The target was a DUF4258 domain-containing protein from Bacteria candidate phyla.

Target sequence: MSISEREIISLAKERRIKWSSHAVRRMLERGISREEVLSCLLGDEIIERYPDDLPSPSCLVLGYHKDKPLHVVCAIGQGKLWIITVYRPSPERWSDDFRRRRG

Starting binder sequence: NEEEEEKLFENLDIIAEKVYAEYPSSSREELKELGRKYYEEYVKPYMTLEQFMKIFERRLDFMQ

Backbone model:
């Protein structure tokens, strides 16, 4: 079964989120708050899917906080939304709308 | 089961941190070799090397 945007929104609304240590450390380095990540997840768009990811399928989400784009890599497993990593997409690596990889 | 899935999530998280520490000073091929080493230590009971390296390389793409 593929991850849906509605499932991500539902888990984020219920605060059923597991934050990986890697994600939290990258958020600290990049000046990204948990509030920003939640804002992104609550209005998200799945732009890539990784159905073969283990232990659970994962996806790349584009979302926004105060009109700034954010990319969140997350998975759904055990009734939780697992935040694998978070970054601010760069125009060098992503299209102007941040939905497609350049190159 | 749920305990093994959570352990795998945790082990993959440990690998991500170890690889990130080496990321600025390593070539992509050096990082892939590091991934093969960590497969043996943290991942082998859960999936094949081929499955892991696909996941690992994808996650490398997010580390810049």

Every structure and effect on binding described here was computed, not measured by experiment.

## Mutant 1

On this prediction, E6T with E17D made binding about the same. The binder's T6 gained a hydrogen bond to target Q78. Its D17, shorter but still acidic, kept the hydrogen bond to target H22 and the salt bridges to R25 and R26. The starting sequence remained the working design.

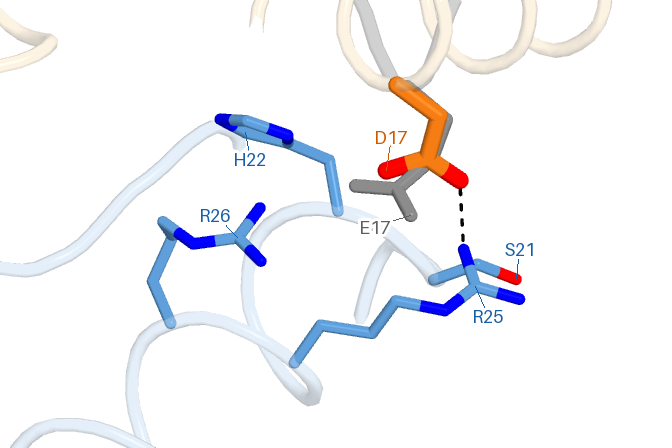
E17D beside target H22, R25 and R26, with the old side chain gray, the new one orange and target residues blue. Throughout, dashed lines are the polar contacts of just the one model drawn; only those that persist from model to model count as bonds in the text.

## Mutant 2

Under E5I and R58H, the modelled interface became weaker. Binder residue 5 moved from target P55 to Q78. The binder's H58 still met target Y50, but histidine, shorter and mostly neutral, lost arginine's salt bridges to D52 and D53, a plausible cost. Neither change was kept.

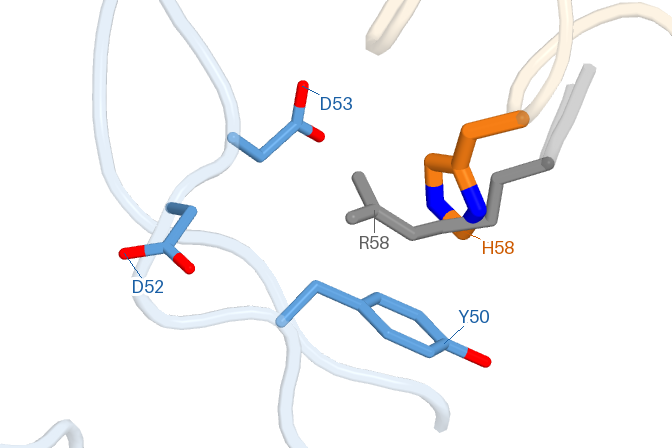
R58H beside target Y50, D52 and D53.

## Mutant 3

In terms of predicted binding, L12R with I55L was a large step backward. The binder's L12 had only grazed target L54 and P55, while its I55 had rested against D53 and L54. The discarded mutant could not be placed reliably, so contacts offered no explanation.

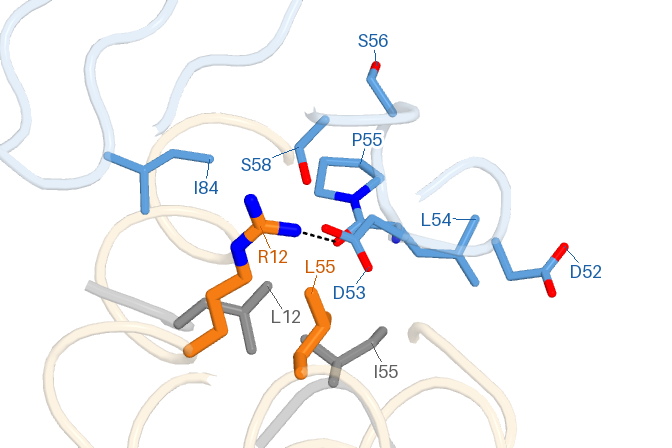
I55L and L12R near target D53, L54 and P55.

## Mutant 4

E5L with Y20F was expected to weaken the complex. The binder's F20 still lay against target H22 and R26 but, lacking a hydroxyl, lost the hydrogen bond to E29. Its L5 left target P55 for Q78 and W82. Either loss may have mattered, and the pair was dropped.

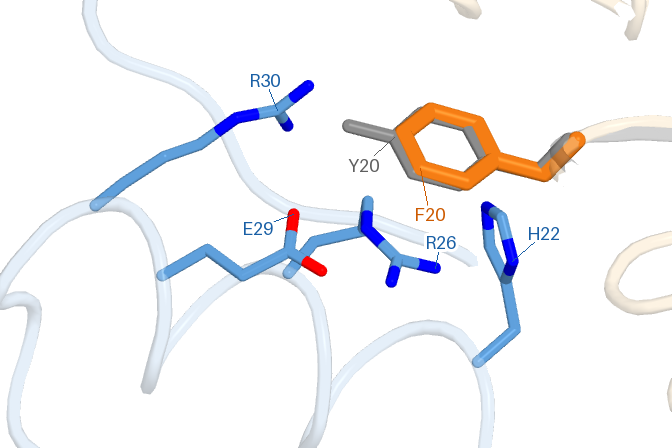
Y20F beside target H22, R26 and E29.

## Mutant 5

On this prediction, F9Y with A16L made binding weaker, and the working design stood. The binder's F9 had fitted against target P55, A75 and W82. Tyrosine lost A75, perhaps because its hydroxyl suited that nonpolar patch poorly. Binder L16 met target H22, as alanine had.

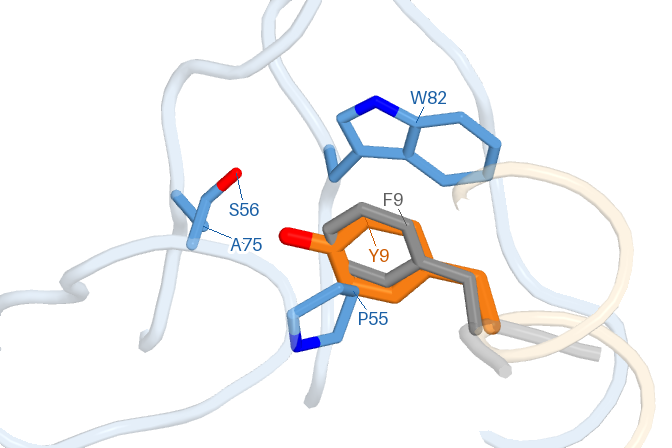
F9Y beside target P55, A75 and W82.

## Mutant 6

Under D13H and E17Q, the modelled interface became far weaker, with no dependable binding arrangement. The binder's D13 had hydrogen-bonded to the backbone of target S21 and H22, and its E17 had paired with R25 and R26. Removing both negative charges probably undermined this polar anchor. Both acids were retained.

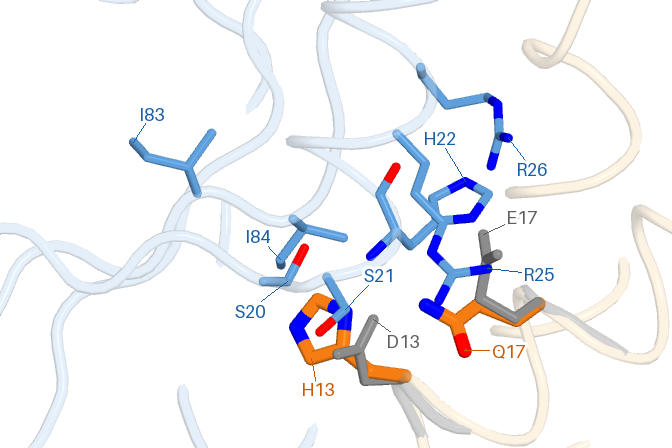
D13H and E17Q, laid onto the earlier design's pose, near target S21, H22, R25 and R26.

## Mutant 7

In terms of predicted binding, L8F with Y20L fell far behind the working design and was set aside. The binder's L8 had covered target L54 and P55, and leucine at 20 could not reproduce tyrosine's hydrogen bond to target E29. The mutant's placement was too uncertain to apportion blame.

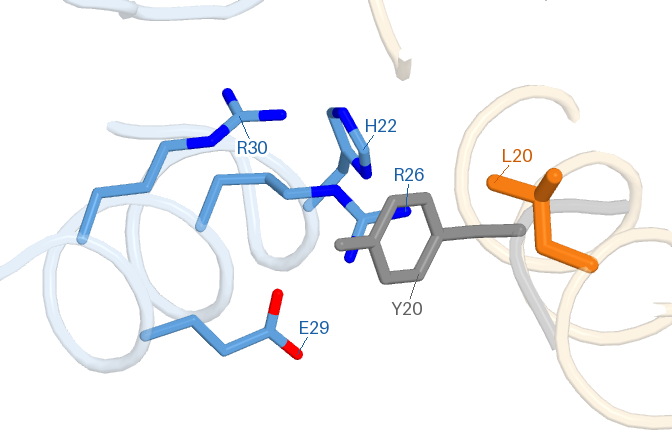
Y20L near target H22, R26 and E29.

## Mutant 8

L12Q with M63F was expected to strengthen the complex. The binder's M63 had only brushed target H22 and R30, whereas F63 settled against H22, plausibly because a flat ring suits histidine. Q12, like leucine, scarcely reached target L54 and P55. Elsewhere, binder D61 gained a salt bridge to target R101, while binder R58 lost one to D52. Both changes entered the working design, with their separate shares unknown.

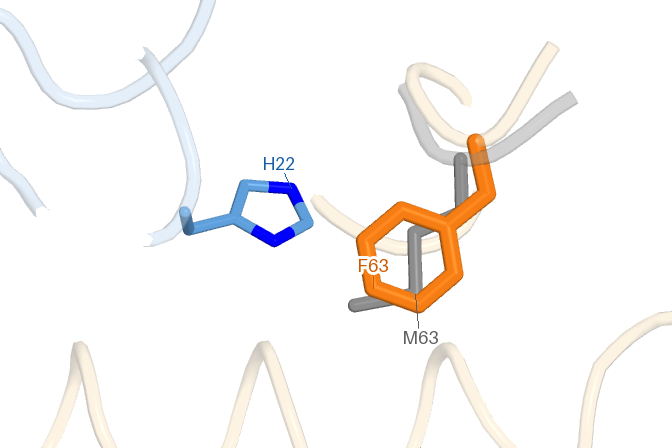
M63F beside target H22.

## Mutant 9

On this prediction, L8F with M47S made binding far weaker. The binder's F8 still touched target L54 and P55, but the small, polar S47 nearly lost methionine's contact with L54. Poorer cover for that leucine, or an awkward fit of the ring, may have contributed. Neither change was adopted.

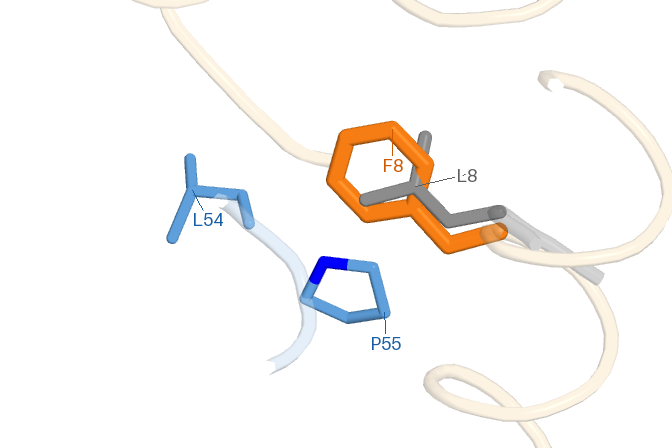
L8F beside target L54 and P55.

## Mutant 10

Under L8V and F9G, the modelled interface became far weaker, and no reliable arrangement emerged. The binder's L8 and F9 had together covered target L54, P55, S56, A75 and W82. Shrinking both removed much nonpolar surface, and glycine may also have loosened the first helix. The working design was unchanged.

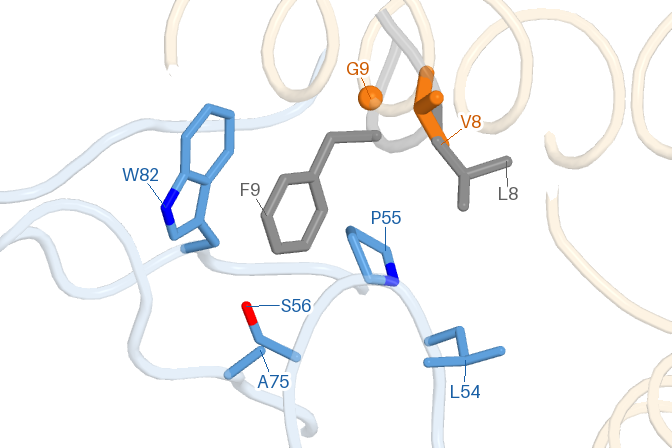
F9G and L8V, laid onto the earlier design's pose, near target L54, P55, A75 and W82.

## Mutant 11

In terms of predicted binding, D13E with A16L was a step backward and was not kept. The binder's E13 touched target S20 but lost the backbone hydrogen bonds to S21 and H22, suggesting that aspartate's length mattered as well as its charge. Binder L16 stayed against target H22, though F63 lost that contact.

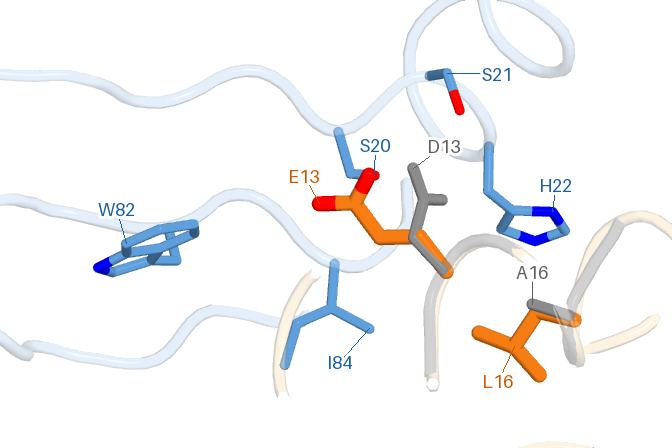
D13E and A16L near target S20, S21 and H22.

## Mutant 12

E2G with I55V was expected to weaken the complex greatly. The binder's G2 largely lost touch with target Q78, including a backbone hydrogen bond, while the smaller V55 still met D53. Binder L8 also slipped off target L54, so the first helix may have shifted. The pair was discarded.

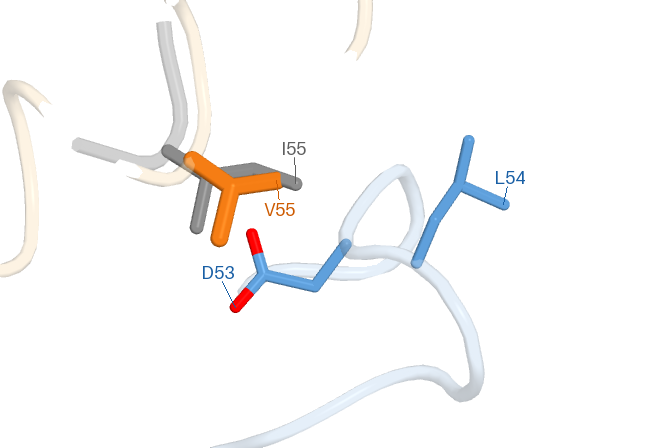
I55V beside target D53 and L54.

## Mutant 13

On this prediction, E2H with F63R made binding far weaker. The binder's H2 preserved the contacts with target Q78, but R63 hardly reached H22 or R93. Replacing an aromatic ring with a positive charge near target arginines seemed the likelier cause. The working design stood.

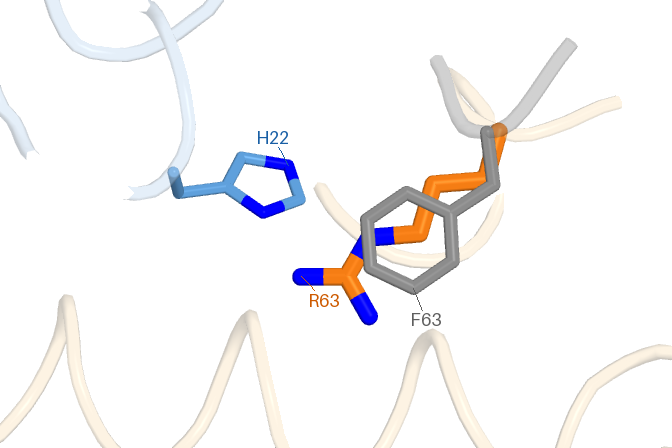
F63R beside target H22.

## Mutant 14

Under E5A and A16L, the modelled interface became stronger, and both changes joined the working design. The binder's A5 kept the contact with target P55 without placing a charge beside it, and L16 offered H22 more nonpolar surface. Binder E6 gained a salt bridge to target K80, while binder E17 lost one to R26. A16L had appeared in two poorer mutants, so their other changes may have caused those losses, but its own effect was never isolated.

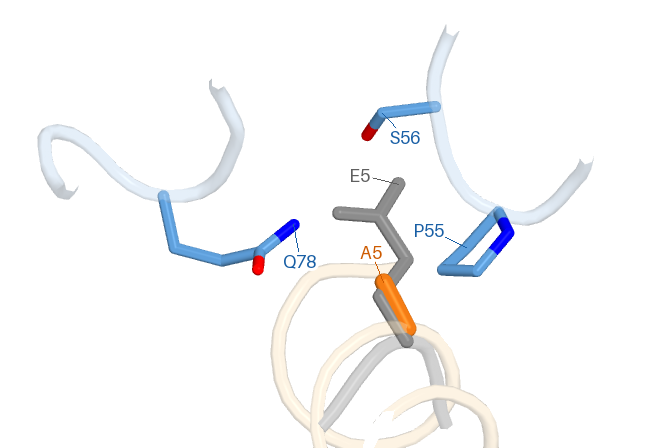
E5A beside target P55, S56 and Q78.

## Mutant 15

In terms of predicted binding, L8P with Q12V was a large step backward. The binder's P8 barely reached target P55, and proline probably distorted the helix. In the working design, binder Q12 now hydrogen-bonded to the backbone of target L54, which valine's side chain could not do. Both changes were dropped.

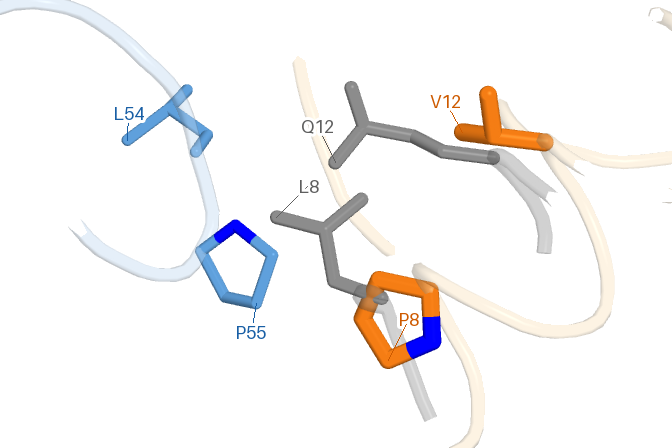
L8P and Q12V near target L54 and P55.

## Mutant 16

L8F with R59K was expected to weaken the complex greatly, and the discarded mutant had no trustworthy placement. The binder's R59 had paired with target D53 and leaned on I84; lysine kept the charge but lacked arginine's broad, flat tip. Every mutant containing L8F had fared much worse, casting suspicion on that change, though it was never tried alone.

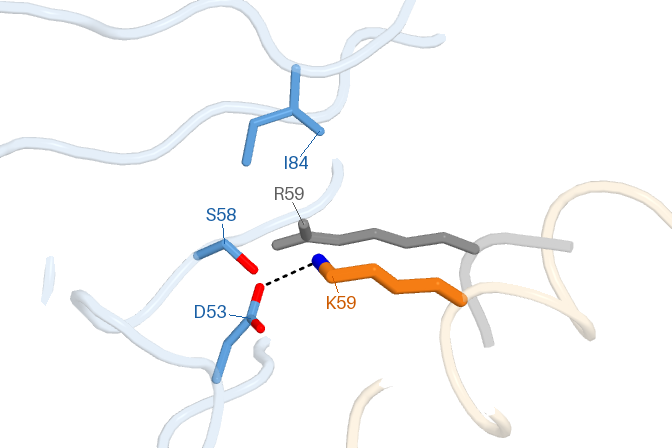
R59K near target D53, S58 and I84.

## What the predictions favored

The best design was mutant 14, carrying E5A, L12Q, A16L and M63F, with predicted binding far better than the start.

Final binder sequence: NEEEAEKLFENQDIILEKVYAEYPSSSREELKELGRKYYEEYVKPYMTLEQFMKIFERRLDFFQ

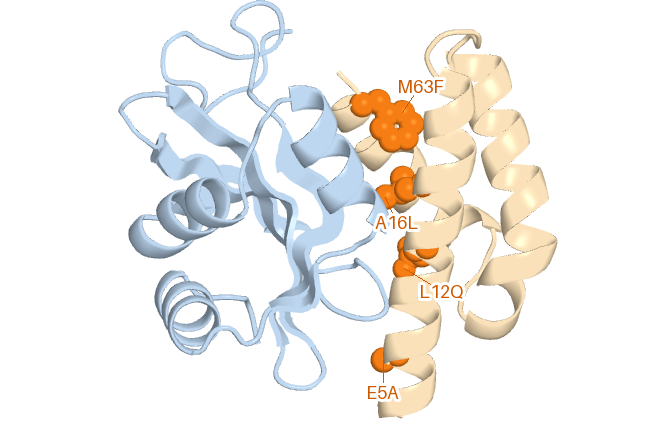
The whole final complex, with the target pale blue, the binder pale orange and side chains that differ from the start as orange spheres.

Since changes came in pairs, these preferences were inferences. On the binder's first helix, the predictions favored a nonpolar patch: small A5 against target P55, L8 against L54 and P55, and F9 reaching A75 and W82. Binder M47 added cover for target L54, and Q12 bonded to its backbone. Further along, they favored aspartate at 13 for the target's S21–H22 backbone, an acid at 17 for R25, and tyrosine at 20 for E29.

On the third helix, they favored arginines at 58 and 59 facing target D53. Binder F62, never varied, lay against target V73, T85 and Y87, while F63 joined L16 against target H22.

The predictions disfavored mutants that replaced binder L8, put glycine or proline in the first helix, lengthened D13, removed the acids at 13 and 17 or the hydroxyl at 20, or placed arginine at 12 or 63.